The starting design was a 64-residue minibinder that sat with its four-stranded sheet against the strands of its target, a DUF3168 domain-containing protein.

Target: MLLSEVREYLKTKIECPQWYIGKIDATKEQCIGIYSIRGPRNHIALGGLENTSYSTKAISILVHWGKNANIAEQKAQEVFNVLFGQDAVIGGKRVIDFKMITTEPIGVGTDKNNIYEYVIEVNIIHER

Starting binder: GREFRTEKYEYKGSKASKEIKKLYEKFLKLYGKNEIGVVEKTDNLEIVMELDEENVTVYYIYKQ

Binder Phe4, Tyr59 and Ile61 gathered around target Ile96, while binder Val38, Glu46, Val48 and Ile61 lay against target Tyr54. Salt bridges joined binder Lys8 to target Asp97, and binder Glu50 and Asp52 to target Lys99. The binder's helix and following loop met the target loop carrying Arg41 and His43. Every structure and binding verdict here came from computation, with nothing measured.

In round 1, p.Arg2Tyr, p.Glu35His and p.Glu46Lys gave a predicted loss of affinity. The variant could not be placed reliably, so its contacts were unknown. Binder Glu35 had hydrogen-bonded to target His43, and binder Glu46 to target Tyr54. Lysine cannot accept a hydrogen bond as glutamate does, which may have contributed.

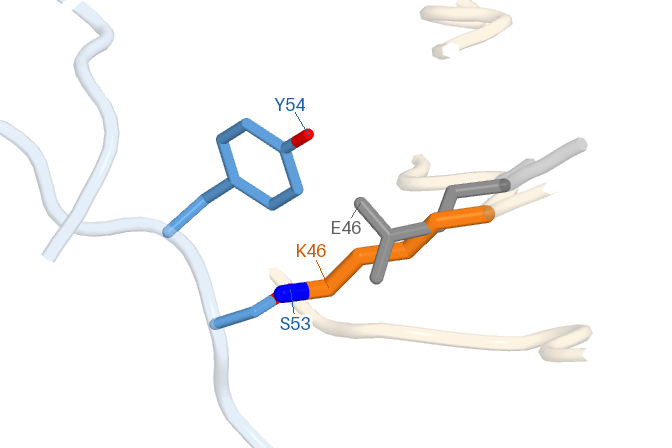
Mutation p.Glu46Lys is overlaid on the earlier pose, with the old side chain gray, the new one orange, and target Ser53 and Tyr54 blue. In every panel, a dashed line is a polar contact in that particular model; only those that persist from model to model count as bonds in the text.

Against the incumbent, round 2's p.Thr6Val and p.Glu50Leu won on predicted binding, and both were kept. Binder Val6 rested on target Ile96, which threonine had only grazed, plausibly because a methyl suits that greasy neighbour better than a hydroxyl. Binder Leu50 gave up a salt bridge but lay against target Pro40 and Lys99, and binder Glu10 picked up the pairing with that lysine. Binder Ile36 also gained a backbone hydrogen bond to target Arg41.

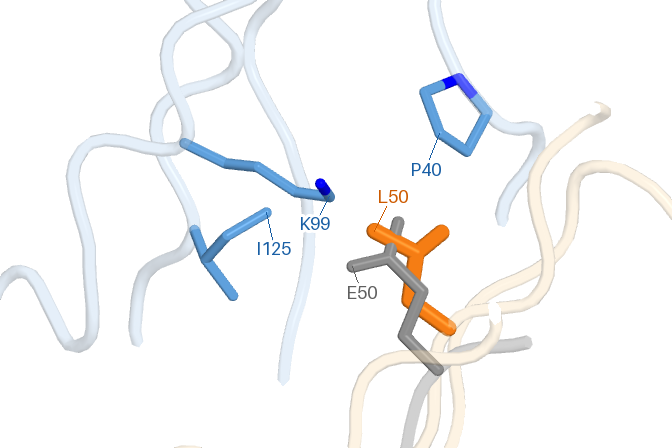
Mutation p.Glu50Leu is shown with target Pro40, Lys99 and Ile125.

The modelled affinity from p.Val38Ile and p.Glu46Tyr in round 3 trailed the incumbent's by a wide margin. Binder Val38 had touched target Asn51 and Tyr54, beside the hydrogen bond from binder Glu46. Two larger side chains may have crowded that tyrosine, although no trustworthy complex emerged to show it.

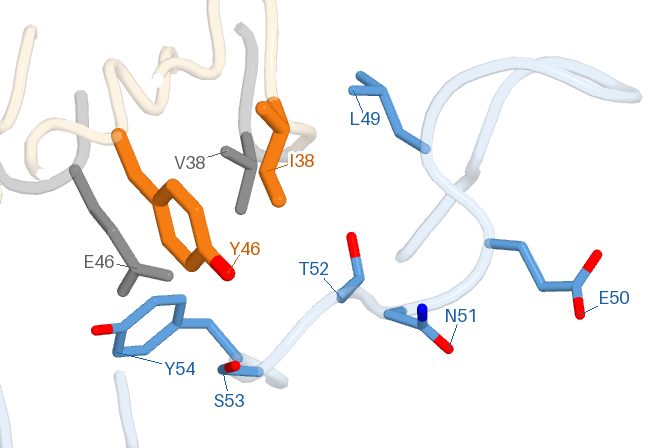
Mutations p.Val38Ile and p.Glu46Tyr appear beside target residues Leu49 to Tyr54.

Round 4's p.Glu46Trp and p.Asp52Glu produced a large predicted loss, with no dependable binding geometry. Binder Asp52 had only skimmed target Lys99, whereas binder Glu46 had hydrogen-bonded to target Tyr54. That made the bulky indole the likelier culprit.

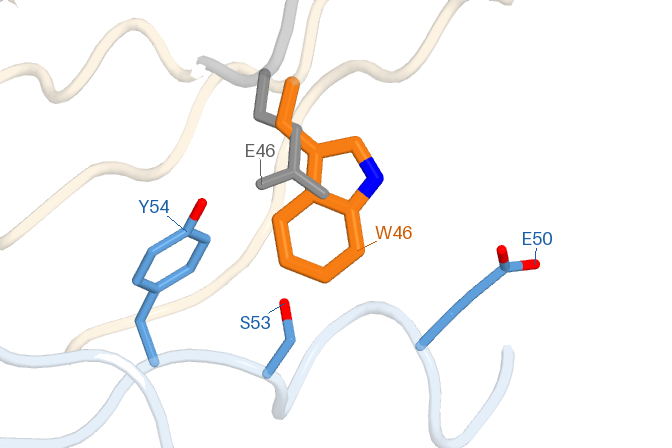
Mutation p.Glu46Trp is overlaid on the earlier pose near target Glu50, Ser53 and Tyr54.

In round 5, p.Glu35Ser, p.Asp52Glu and p.Ile61Val beat the incumbent on computed binding and were carried forward. Binder Glu52, a methylene longer than aspartate, reached target Lys99 for a salt bridge. Binder Ser35 surrendered a salt bridge to target Arg41, and binder Val61 kept target Ile96 but left Tyr54. The new charge pair may have outweighed those losses, which also cast further suspicion on round 4's tryptophan.

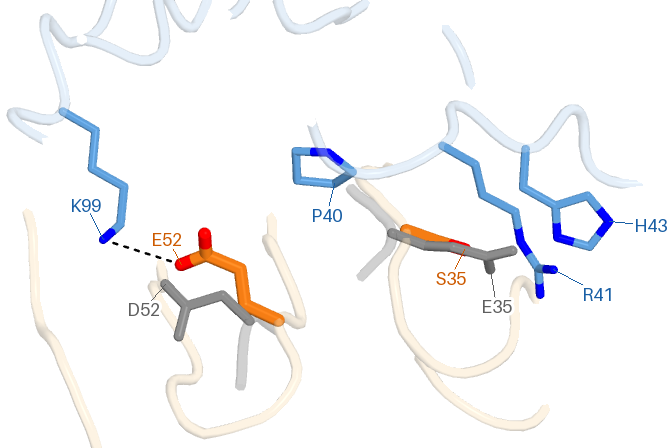
Mutations p.Glu35Ser and p.Asp52Glu are shown with target Pro40, Arg41, His43 and Lys99.

The affinity expected from round 6's p.Asn34Asp and p.Gly37Arg fell far below the incumbent's. Binder residue 34 traded a backbone hydrogen bond with target Arg41 for contact with Pro40, while binder residue 37 had no lasting partner before or after. Binder Ile36 and Tyr59 lost target Thr56 and Ile125, respectively, suggesting that the sheet had shifted.

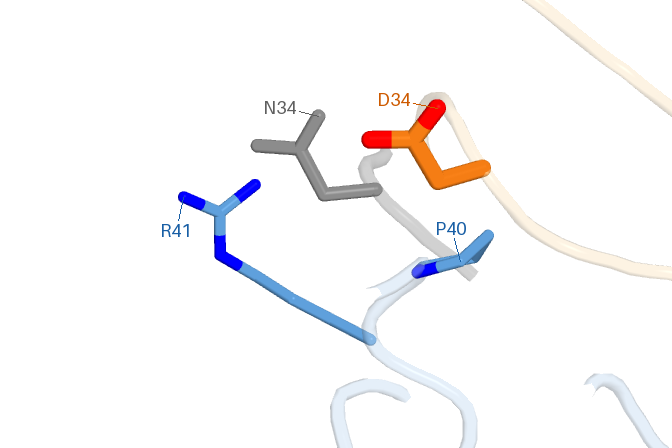
Mutation p.Asn34Asp appears beside target Pro40 and Arg41.

Round 7 combined p.Lys8His, p.Lys33Glu and p.Tyr59Leu, and predicted affinity dropped steeply. Binder Lys33 had only brushed target Arg41, but binder Lys8 and Tyr59 had held target Asp97 by a salt bridge and a hydrogen bond. The new arrangement was uncertain, though a mostly neutral histidine and a leucine would probably serve that carboxylate poorly.

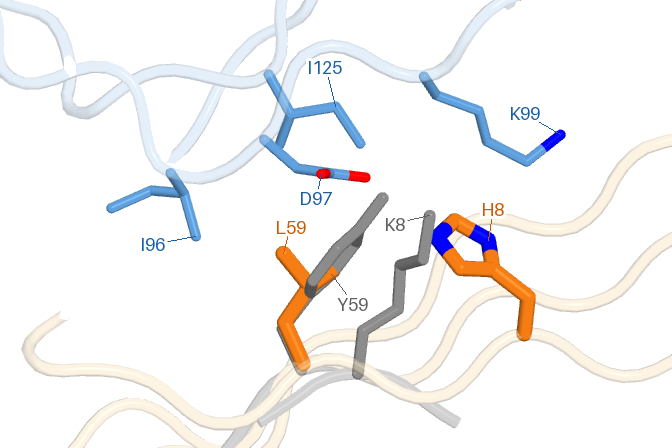
Mutations p.Tyr59Leu and p.Lys8His are shown with target Ile96, Asp97, Lys99 and Ile125.

Against the incumbent, p.Val6Ile and p.Tyr59Phe lost heavily on modelled binding in round 8. Binder Ile6 still met target Ile96, and binder Phe59 kept the ring's contacts with target Ile96, Asp97 and Ile125. The hydrogen bond to Asp97 vanished with the hydroxyl, a plausible cost, though the larger isoleucine could have shared the blame.

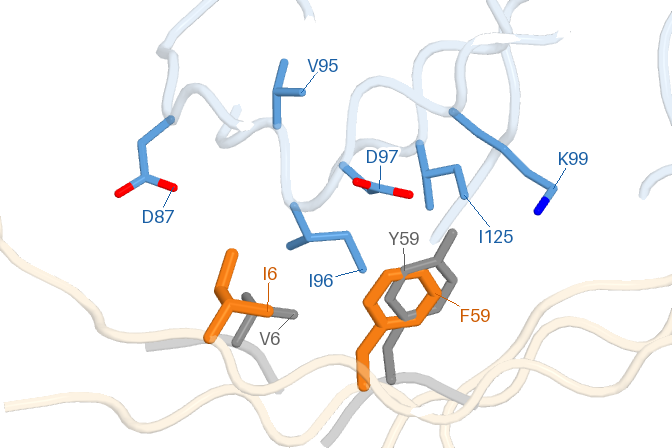
Mutations p.Tyr59Phe and p.Val6Ile appear with target Asp87, Ile96, Asp97 and Ile125.

In round 9, the computed affinity with p.Lys8Asn, p.Tyr31Gln and p.Leu50Trp lagged far behind the incumbent's, and the docking was unresolved. The mutations removed the charge facing target Asp97 and the ring lying on target His43 and Ala45. Tryptophan may also have been too big for leucine's place by target Pro40 and Lys99.

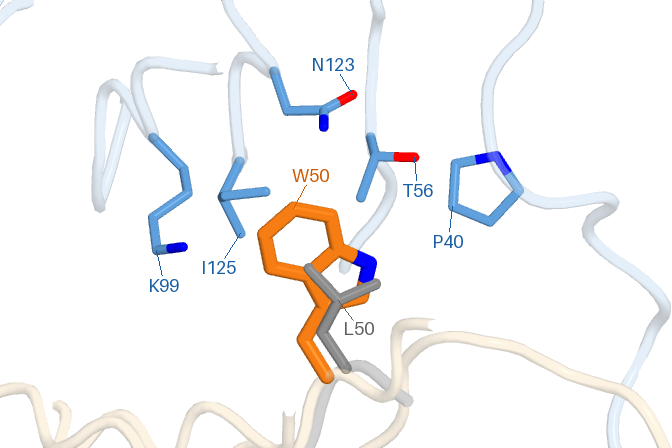
Mutation p.Leu50Trp is shown among target Pro40, Thr56, Lys99, Asn123 and Ile125.

Round 10's p.Val6Ile and p.Ser35Asn led to a large predicted loss. Binder Ile6 stayed on target Ile96, and binder Asn35 touched target Pro40, where serine had grazed Arg41 and His43. Binder Ile36 lost target Thr56, but other contacts formed, so the interface offered no clear explanation.

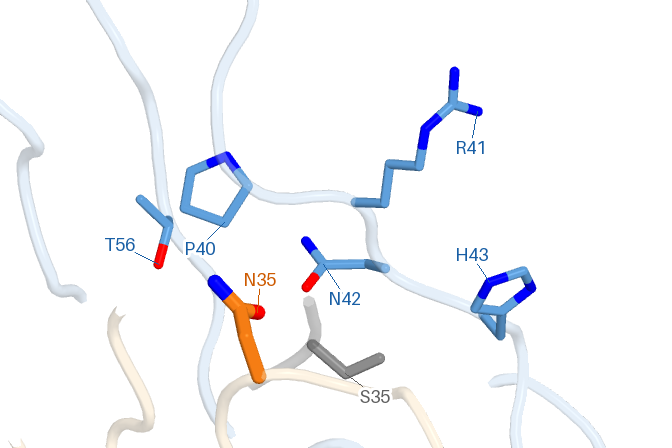
Mutation p.Ser35Asn appears with target Pro40, Arg41, His43 and Thr56.

In round 11, p.Phe4Tyr, p.Glu46Asn and p.Tyr59Phe lost badly to the incumbent on expected binding. Binder Tyr4 added a hydrogen bond to target Arg94, and binder Asn46 preserved one to target Tyr54. As in round 8, binder Phe59 could not hydrogen-bond to target Asp97, which again suggested that the hydroxyl mattered, without isolating it.

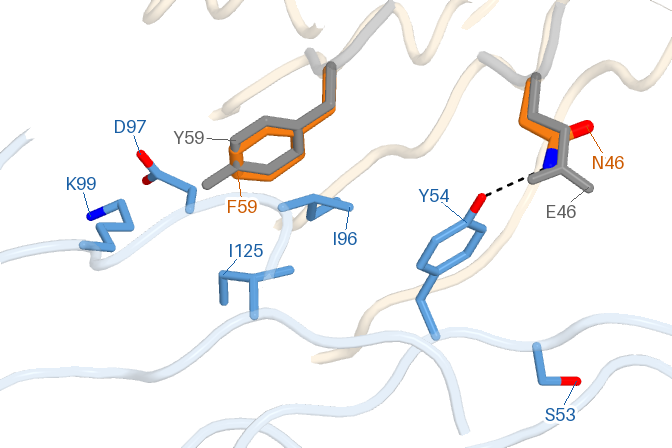
Mutations p.Tyr59Phe and p.Glu46Asn are shown with target Tyr54, Ile96, Asp97 and Ile125.

The predicted affinity conferred by p.Arg2Lys and p.Lys15Asp in round 12 exceeded the incumbent's, and both stayed. Binder Arg2 had scarcely reached target Arg94. Lysine there hydrogen-bonded to the backbone of target Gly92 and paired with target Glu127, apparently offsetting its closeness to the positive Arg94. Binder residue 15 made no steady contact in either form, so any contribution from it was presumably indirect.

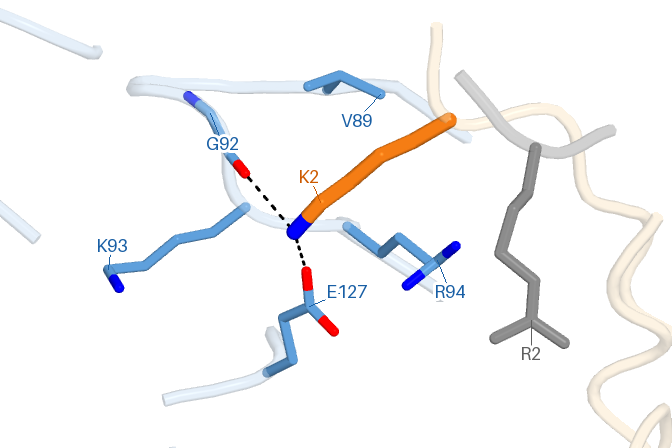
Mutation p.Arg2Lys appears near target Gly92, Arg94 and Glu127, with the old binder overlaid on the new pose.

Round 13 brought p.Lys2Arg, p.Glu10Val and p.Glu52Tyr, and a sharp fall in computed affinity. Binder Arg2 paired with target Asp87, abandoning Gly92 and Glu127. Binder Val10 and Tyr52 remained near target Lys99, but both salt bridges were gone, and neutral contact was probably a poor substitute.

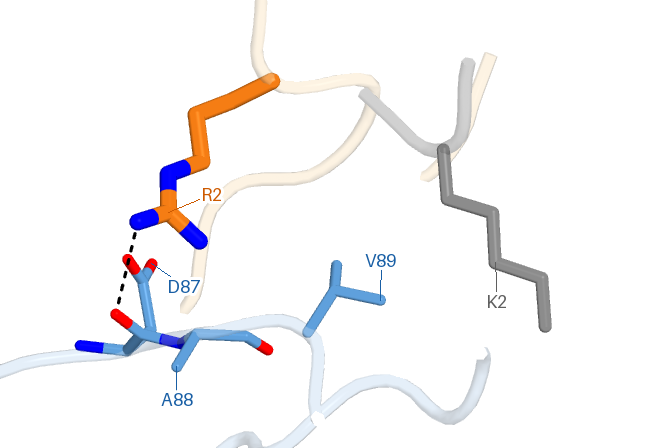
Mutation p.Lys2Arg appears near target Asp87, Ala88 and Val89, with the old binder overlaid on the new pose.

Against the incumbent, round 14's p.Lys12Leu and p.Lys63Leu came out ahead on modelled binding and were adopted. Binder Lys63 had put a positive charge beside target Arg94. Leucine kept the contact, presumably without the repulsion, and binder Glu46 gained a salt bridge to that arginine. Binder residue 12 had no regular target partner either way.

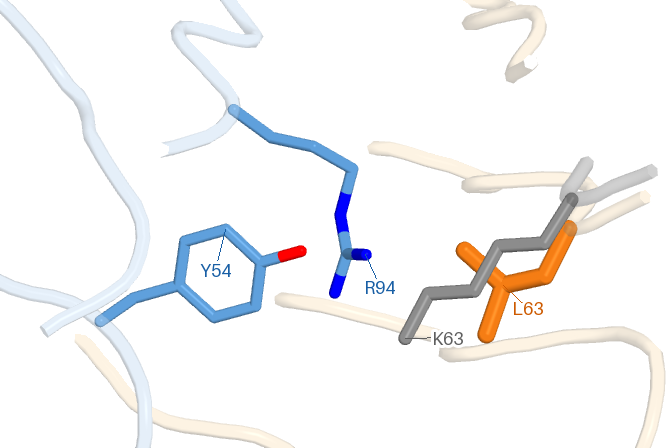
Mutation p.Lys63Leu is shown with target Tyr54 and Arg94.

In round 15, the affinity predicted for p.Glu10Lys, p.Val48Glu and p.Leu63Met fell well short of the incumbent's, with no convincing placement. Binder Val48 had nestled against target Tyr54 and Ile96, where burying a carboxylate would likely be costly. Binder Lys10 also reversed a charge that had paired with target Lys99, while methionine by target Arg94 seemed a milder change.

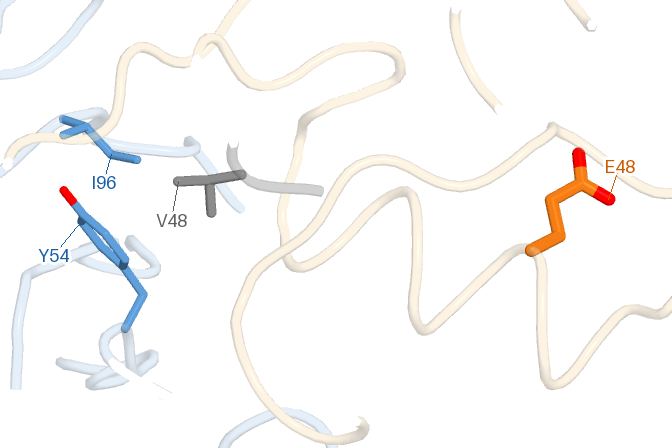
Mutation p.Val48Glu is overlaid on the earlier pose beside target Tyr54 and Ile96.

Round 16's p.Val6Trp and p.Tyr59Arg gave a large loss in expected affinity and left the binding mode in doubt. Both original side chains had rested on target Ile96. Arginine could in principle pair with target Asp97, but a charge and a bulky indole may have disrupted the hydrophobic packing next to it.

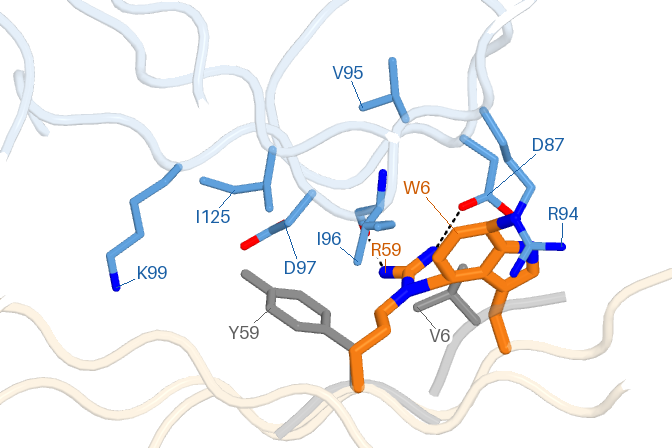
Mutations p.Tyr59Arg and p.Val6Trp are shown with target Arg94, Ile96, Asp97 and Ile125.

In round 17, p.Val6Ile, p.Glu10Leu and p.Ile36Leu lost to the incumbent on predicted binding. Binder Ile6 added contact with target Asp87, and binder Leu36 with target Ile125, but binder Leu10 let go of target Lys99. The extra packing apparently did not repay the missing salt bridge.

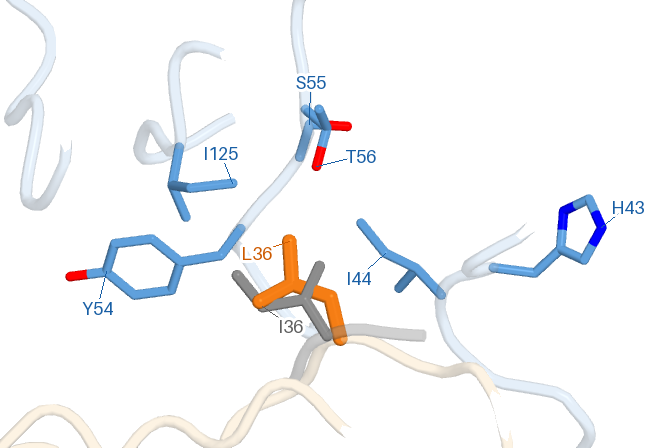
Mutation p.Ile36Leu appears among target Tyr54, Ser55, Thr56 and Ile125.

The modelled affinity from round 18's p.Glu10Gln, p.Val48Ser and p.Glu52Met trailed the incumbent's greatly, and no reliable contacts could be assigned. Both acidic partners of target Lys99 were neutralised, and a small polar serine replaced the valine against target Tyr54 and Ile96. Either change could have been damaging.

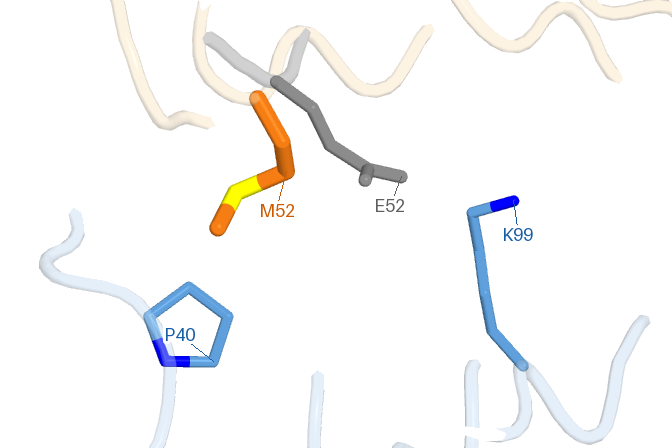
Mutation p.Glu52Met is overlaid on the earlier pose near target Pro40 and Lys99.

The best design overall was the one from round 14, with a confidently modelled interface and far better predicted binding than the start. It carried p.Arg2Lys, p.Thr6Val, p.Lys12Leu, p.Lys15Asp, p.Glu35Ser, p.Glu50Leu, p.Asp52Glu, p.Ile61Val and p.Lys63Leu.

Final binder: GKEFRVEKYEYLGSDASKEIKKLYEKFLKLYGKNSIGVVEKTDNLEIVMLLEEENVTVYYVYLQ

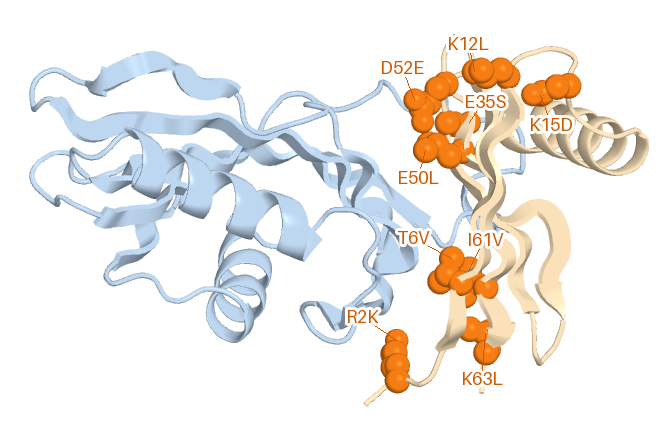
The final complex is shown with the target pale blue, the binder pale orange, and side chains that differ from the start as orange spheres.

Because mutations always came in groups, the preferences at single positions remained inferences. The predictions favoured compact hydrophobic side chains over target Tyr54 and Ile96, namely valines at binder positions 6, 38, 48 and 61, flanked by binder Phe4, Ile36 and Leu50. Around that patch they favoured matched polar partners: binder Lys8 and Tyr59 for target Asp97, binder Glu10 and Glu52 for target Lys99, binder Glu46 for target Tyr54 and Arg94, and binder Lys2 for target Gly92 and Glu127. Neutral leucine at binder position 63 suited target Arg94.

They disfavoured binders that enlarged Val6, put an aromatic residue or lysine at position 46, made position 48 polar, removed the Tyr59 hydroxyl, or stripped target Lys99 of its acidic partners.